# Designing a minibinder for a cupin family protein

The target is a quercetin dioxygenase-like cupin family protein from Actinomycetes.

Target sequence: MRVTETPNAVMTTYASPTQGSQELSVWRVEMKATAQGPVHVVDSEQVWTGLSGHARISLGTEELELKAGEALVLPAGVERQVTATEDFTAVVSGYGHAKVSVPGEDTDRGTPPWIS

Starting binder: SELEKAMKKFLRKFKKGLISEEEFEKFYKWLVKMVKKMNEEELEKFKKSFDEFLEEFSELVEEMAEEHEHGHSEEELELAKRMLRQLKFLFIPV

A model of the two together, with the target as the first chain:
């Protein structure tokens, strides 16, 4: 398993293309209460499955909640921002070659290290 | 600033082939710690400097990928690509 820490979260990669998959990546996200990432876009679908705690997810114009035992589908091409409202963990499944972009930037940032 | 000096030092050492995986991990962990301590104004200033750092580092990695000019091993190139990718996502959440 590969672990990546950022100021906003800790990601643990369970499976990815560099670990032998062809299409899918699966990783765990851990966020401490109040952690919030910036608005971003992913060019492929992700499924977020809550394990513990609570997060608020802005998805386009919608405000959604994700908690233990629930799952949300985050469509390709829609702006999202995740905020942990309490200590939060989830498992995320997505495309192993997903490209991430930030609104206002002309080029994408590539594939995050916890996905590839 | 202390962060700007550290980023410039990183680039100088990288150009000389002196950045090991262990040294990168120390630099990255320290960077994460420092960013977590920043207030909003400090963060805004840092992001501008960090973008410049990323652009310069990206150029160096691109130069390294040119087989003839730089003479680096495939191992060194792959490490450099991983370092750049990890830094590009410092501020991007999950």
């Amino acid at each position: 398993m590969r672990v990546t820490e950022t100021p906003n979260a800790v990601m643990t990669t369970y499976a990815s293309p560099t670990q032998g998959s062809q299409e899918l990546s699966v990783w765990r996200v851990e966020m401490k209460a109040t952690a919030q990432g910036p608005v971003h876009v992913v060019d492929s679908e992700q499924v977020w499955t809550g394990l513990s705690g609570h997060a608020r997810i802005s998805l386009g114009t919608e405000e959604l909640e994700l908690k233990a035992g629930e799952a949300l589908v985050l469509p390709a091409g829609v702006e999202r921002q995740v905020t942990a409202t309490e200590d939060f963990t989830a498992v995320v499944s997505g495309y192993g070659h997903a490209k991430v972009s930030v609104p206002g930037e002309d080029t994408d940032r590539g594939t995050p290290p916890w996905i590839s | 600033s202390e962060l700007e000096k550290a980023m410039k030092k990183f680039l100088r050492k990288f150009k000389k082939g002196l950045i090991s995986e262990e040294e990168f991990e120390k630099f990255y962990k320290w960077l994460v710690k420092m960013v977590k301590k920043m207030n909003e104004e400090e963060l805004e200033k840092f992001k501008k400097s960090f973008d410049e750092f990323l652009e310069e580092f990206s150029e160096l990695v691109e130069e390294m990928a040119e087989e003839h000019e730089h003479g680096h091993s495939e191992e060194e190139l792959e490490l450099a690509k991983r370092m750049l990718r990890q830094l590009k996502f410092l501020f991007i959440p999950v």

All structures and binding effects here, however plausible, are computed predictions rather than measurements.

## Design 1

Q: What follows from changing the binder's glutamine 86 to phenylalanine, in helix 4?

A: Predicted affinity increases, and this becomes the working design. Glutamine only grazes target Pro113, whereas phenylalanine rests against both Pro113 and Thr4. An aromatic face probably suits the nonpolar proline ring.

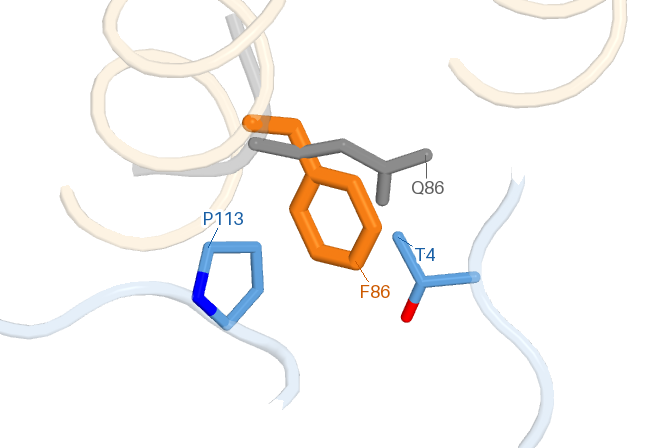
Glutamine 86 (gray) to phenylalanine (orange), with target Thr4 and Pro113 in blue. Here and below, any dashes link polar atoms that lie close in one sampled model; the text counts only contacts that most of the models share.

## Design 2

Q: How does the neighboring substitution, arginine 85 to tryptophan, fare?

A: Predicted affinity holds about level, so arginine stays. Both side chains hydrogen-bond to the backbone of target Thr111 and meet Pro113. Tryptophan trades packing against Thr111 for Pro112 and Ser116, with no evident net benefit.

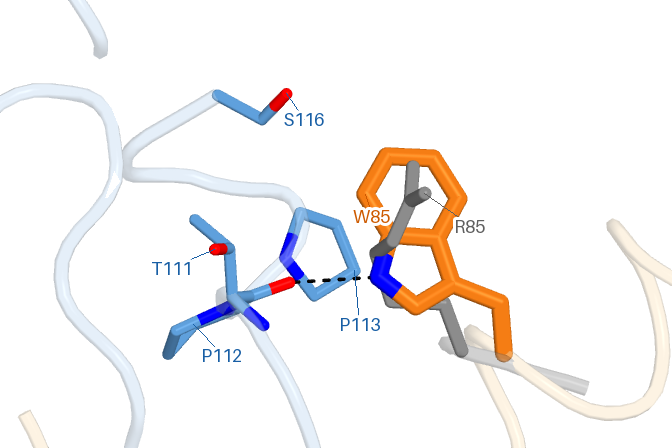
Arginine 85 to tryptophan, with target Thr111, Pro112, Pro113 and Ser116.

## Design 3

Q: What about arginine 85 to glutamate with leucine 90 to tryptophan, both in helix 4?

A: The pair is predicted to weaken binding and is dropped. Glutamate loses the hydrogen bond to target Thr111 and scarcely reaches Pro113, while tryptophan meets target Pro7 as leucine does. The lost bond may matter, but neither substitution is tested alone.

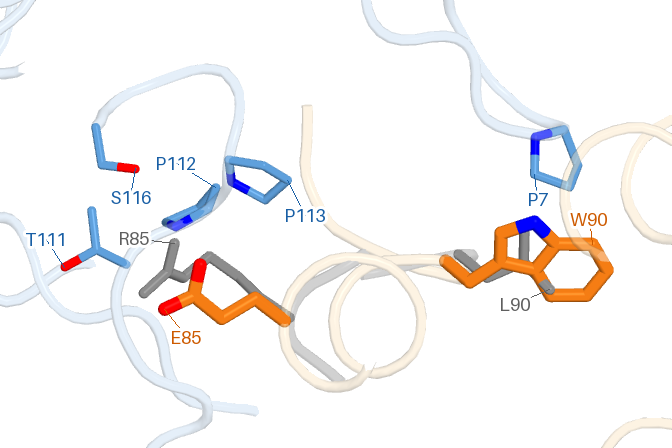
Arginine 85 to glutamate and leucine 90 to tryptophan, with target Pro7, Thr111 and Pro113.

## Design 4

Q: What if valine 35 to alanine, in helix 2, accompanies arginine 85 to glutamine?

A: The result is a predicted gain, and both are carried forward. Alanine still touches target Pro7, which binder Phe91 now also contacts. Glutamine keeps the bond to target Thr111 and adds one to Ser116, fitting an amide's ability to donate and accept hydrogen bonds. Either substitution could be responsible.

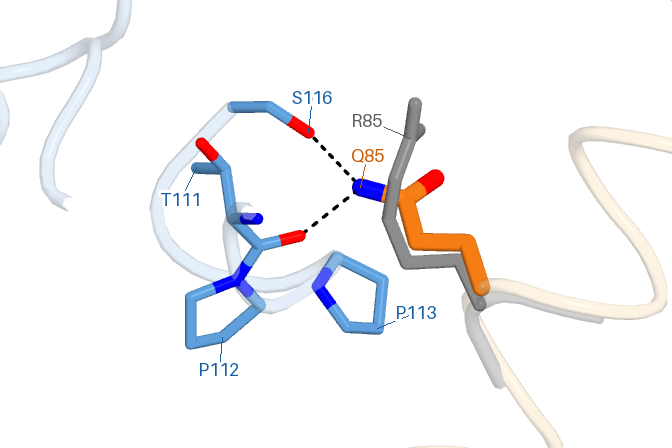
Arginine 85 to glutamine, with target Thr111, Pro112, Pro113 and Ser116.

## Design 5

Q: In helix 3, what does leucine 54 to phenylalanine do?

A: Predicted affinity decreases, so leucine remains. It brushes target Arg109, while phenylalanine makes no lasting target contact. So small a contact change does not readily explain the loss.

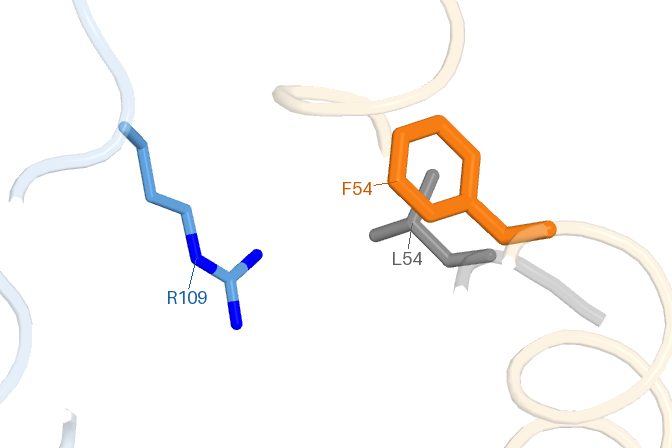
Leucine 54 to phenylalanine, with target Arg109.

## Design 6

Q: How do glutamine 85 to valine and leucine 90 to asparagine fare together?

A: They bring a large predicted loss and are discarded. Valine touches target Pro113 but cannot make glutamine's hydrogen bonds, and polar asparagine only skims target Thr6 and Pro7. Binder Lys88 and Pro93 also lose packing against target Arg109 and Asn8, respectively. Both substitutions may contribute.

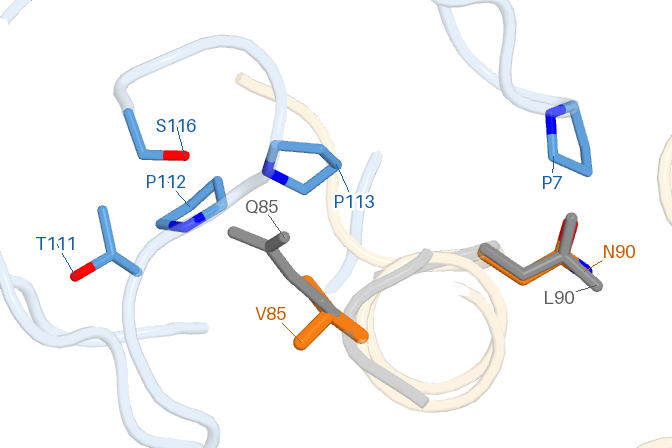
Glutamine 85 to valine and leucine 90 to asparagine, with target Pro7, Thr111, Pro113 and Ser116.

## Design 7

Q: At the end of helix 4, what comes of isoleucine 92 to leucine?

A: Predicted binding is essentially unchanged, and isoleucine stays. Leucine keeps target Pro38 and Arg109 as neighbors and exchanges His40 for Val102, suggesting room for either hydrophobic shape.

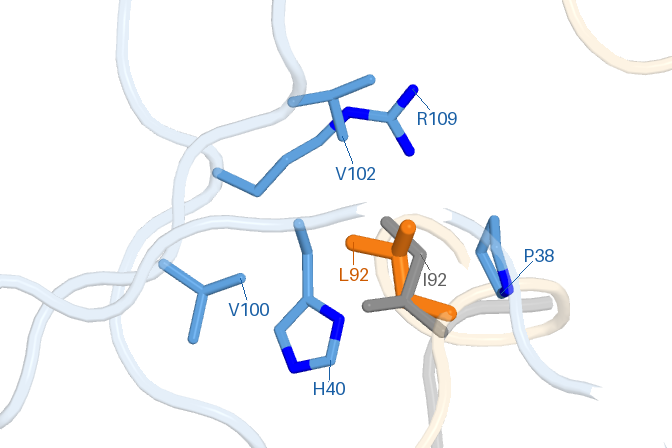
Isoleucine 92 to leucine, with target Pro38, His40, Val102 and Arg109.

## Design 8

Q: What is the effect of leucine 90 to glutamate?

A: Predicted affinity decreases sharply, so leucine is retained. Both residues lie against target Pro7, so the contacts alone give no explanation. A likely cost is shielding a charged carboxylate from water beside a nonpolar ring.

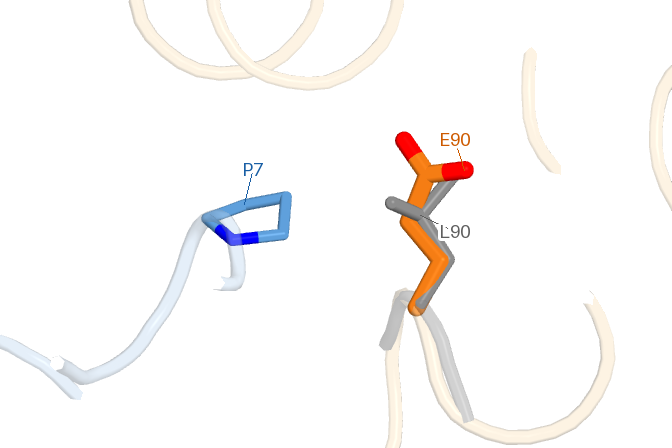
Leucine 90 to glutamate, with target Pro7.

## Design 9

Q: What happens with phenylalanine 89 to leucine, in helix 4?

A: It is predicted to weaken binding and is set aside. Phenylalanine contacts target Val100 and the whole loop stretch from Arg109 to Trp114. Leucine gives up Val100, Gly110 and Thr111, and binder Ile92 loses target Pro38. The smaller side chain seems to underfill this site.

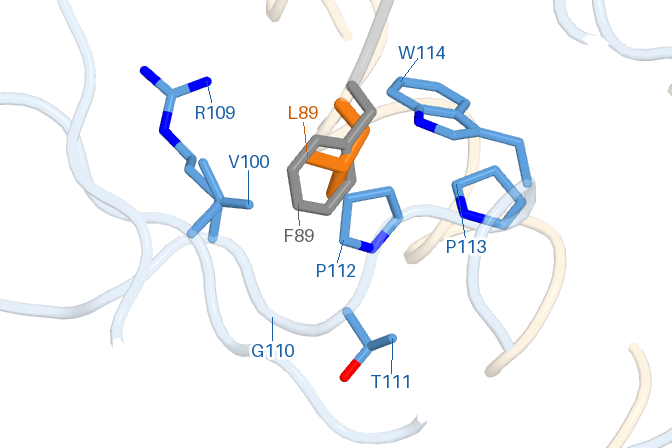
Phenylalanine 89 to leucine, with target Val100 and Arg109 through Trp114.

## Design 10

Q: What results from pairing glutamine 85 to leucine with phenylalanine 86 to glutamine?

A: A predicted loss follows, and neither is kept. Leucine forfeits the hydrogen bonds to target Thr111 and Ser116, while glutamine 86 leaves target Thr4 and hardly meets Pro113. Binder Lys88 also loses packing against target Arg109. Design 1 suggests that removing the ring accounts for some of the decline.

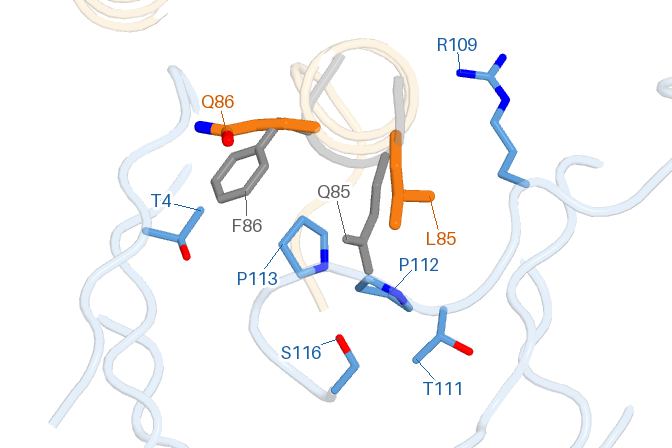
Glutamine 85 to leucine and phenylalanine 86 to glutamine, with target Thr4, Thr111, Pro113 and Ser116.

## Design 11

Q: In the binder's terminal loop, what does proline 93 to glycine do?

A: It is predicted to strengthen binding and joins the working design. Proline lies against target Asn8, Ala9, Met11 and Gly37, whereas glycine makes only glancing contacts. However, binder Ile92 and Val94 gain backbone hydrogen bonds to target Asn8, and Val94 reaches target Ala9, although Ile92 leaves target Arg109. Glycine's flexibility probably lets its neighbors settle more favorably.

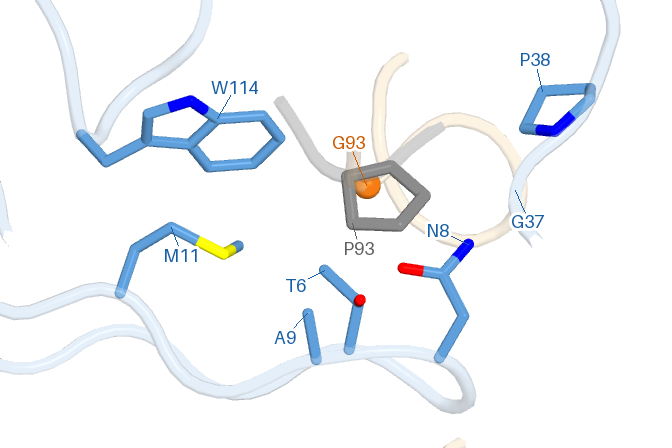
Proline 93 to glycine, with target Asn8, Ala9, Met11 and Gly37.

## Design 12

Q: How about tyrosine 28 to tryptophan, in helix 2, plus phenylalanine 86 to histidine?

A: Predicted affinity is much the same, and neither is adopted. Tryptophan preserves the hydrogen bond to the backbone of target Glu5. Histidine keeps target Pro113 but not Thr4, and binder Phe91 loses target Pro7. A ring against Pro113 may suffice, though the substitutions could offset each other.

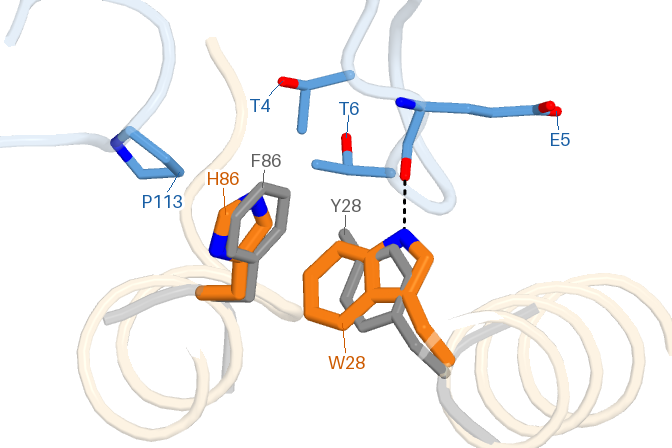
Tyrosine 28 to tryptophan and phenylalanine 86 to histidine, with target Thr4, Glu5 and Pro113.

## Design 13

Q: Within helix 2, what do alanine 35 to isoleucine and lysine 36 to leucine bring?

A: No clear predicted change emerges, so the working design stands. Both positions still touch target Pro7. The salt bridge to target Glu5 disappears, as do the contacts of binder Val32 with target Thr6 and binder Phe91 with Pro7. The bridge may be dispensable, or the added hydrophobic bulk may compensate.

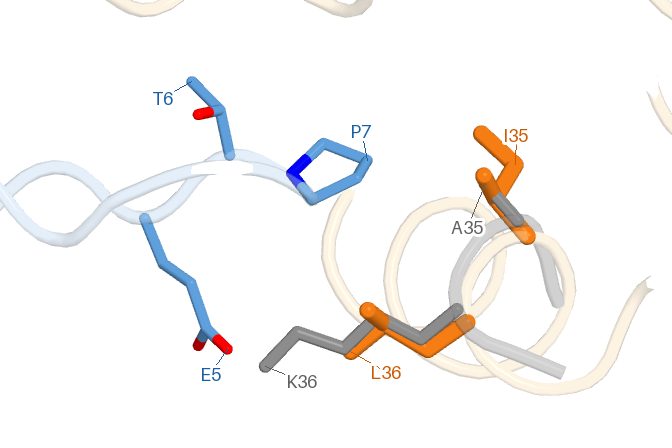
Alanine 35 to isoleucine and lysine 36 to leucine, with target Glu5, Thr6 and Pro7.

## Design 14

Q: In the same helix, how does valine 32 to phenylalanine fare?

A: It is predicted to weaken binding greatly, and valine stays. Valine fits against target Glu5, Thr6 and Pro7, while phenylalanine loses Glu5. Binder Tyr28 and Lys36 lose their bonds to Glu5, and binder Ala35 leaves Pro7. The bulky ring probably displaces helix 2, and new contacts from binder Asp51 and Ile92 to target Arg109 do not make up for it.

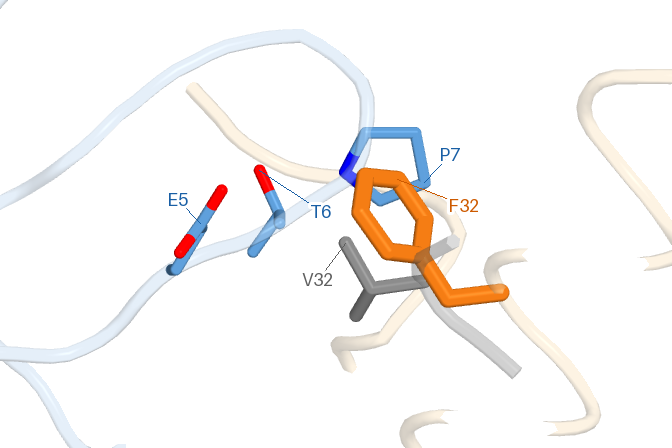
Valine 32 to phenylalanine, with target Glu5, Thr6 and Pro7.

## Design 15

Q: What follows from arginine 82 to tyrosine, in helix 4?

A: Predicted affinity hardly moves, so arginine remains. It sits near the likewise positive target Arg2, whereas tyrosine has no stable target partner. Any repulsion between the arginines appears to cost little.

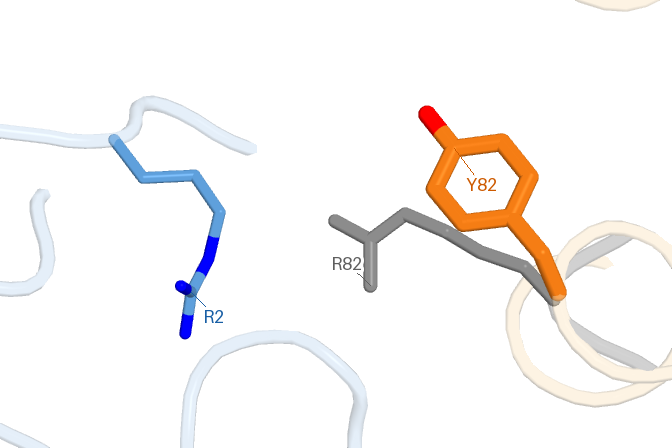
Arginine 82 to tyrosine, with target Arg2.

## Design 16

Q: What does phenylalanine 89 to methionine do?

A: Predicted binding stays comparable, and phenylalanine is retained. Methionine misses target Val100 but still spans Arg109 to Trp114, probably because it is long and flexible. Binder Gln85 also shifts, leaving target Pro113 and Ser116 and bonding to the Arg109 backbone.

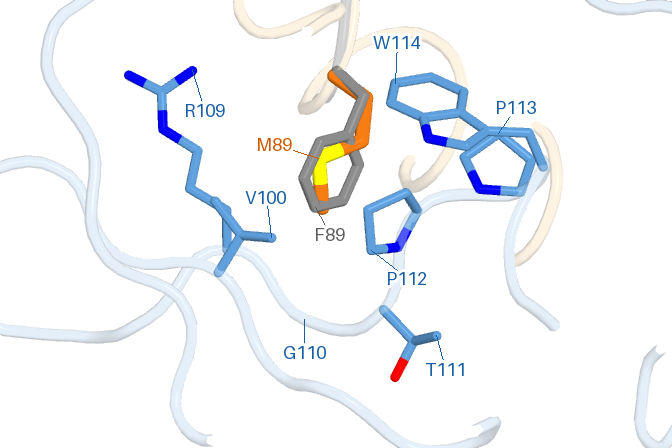
Phenylalanine 89 to methionine, with target Val100 and Arg109 through Trp114.

## Design 17

Q: How does phenylalanine 89 to isoleucine compare with the working design?

A: The predicted loss is large, and the substitution is dropped. Isoleucine keeps only target Pro112, Pro113 and Trp114. Binder Gln85 and Ile92 gain other contacts but lose their respective hydrogen bonds to target Ser116 and Asn8. A short side chain branched near the backbone seems unable to cover the loop.

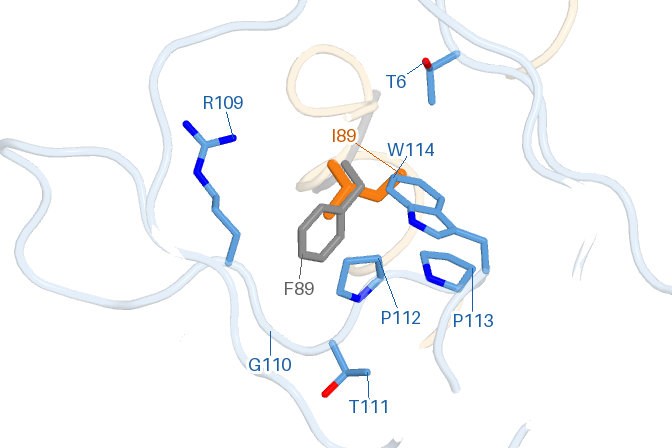
Phenylalanine 89 to isoleucine, with target Thr6 and Arg109 through Trp114.

## What this target wants from a binder

The best overall is design 11, with a large predicted gain over the start. It carries valine 35 to alanine, arginine 85 to glutamine, glutamine 86 to phenylalanine and proline 93 to glycine.

Final binder: SELEKAMKKFLRKFKKGLISEEEFEKFYKWLVKMAKKMNEEELEKFKKSFDEFLEEFSELVEEMAEEHEHGHSEEELELAKRMLQFLKFLFIGV

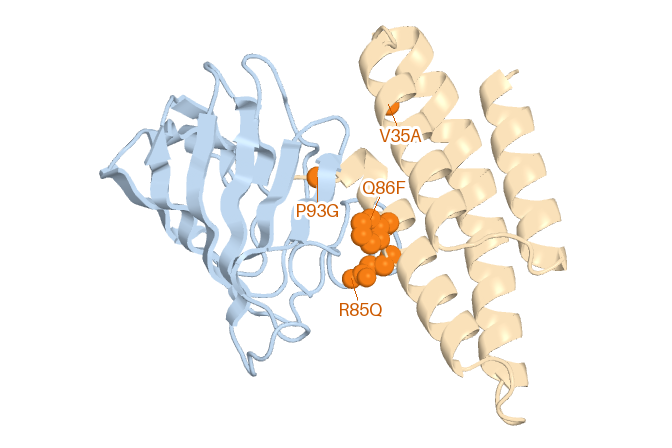
The final complex, with the target pale blue, the binder pale orange and side chains that differ from the start as orange spheres.

Along the target loop from Arg109 to Ser116, the predictions favor a far-reaching hydrophobic side chain at binder position 89, either phenylalanine or methionine. They also favor a ring at 86 and, less certainly, a residue at 85 that hydrogen-bonds to target Thr111, such as glutamine.

Around target Glu5 to Pro7, they favor compact valine at binder position 32 and nonpolar leucine at 90, while 28, 35 and 36 appear more tolerant. At the binder's tail, they favor flexible glycine at 93, with its hydrophobic neighbors bonding through their backbones to target Asn8 and binder Val94 resting against target Ala9, Val29, Met31 and Trp48.

The predictions argue most strongly against a bulky ring at binder position 32, a negative charge at 90 and isoleucine at 89, and against valine at 85 combined with asparagine at 90. Leucine at 89 and phenylalanine at 54 are also disfavored.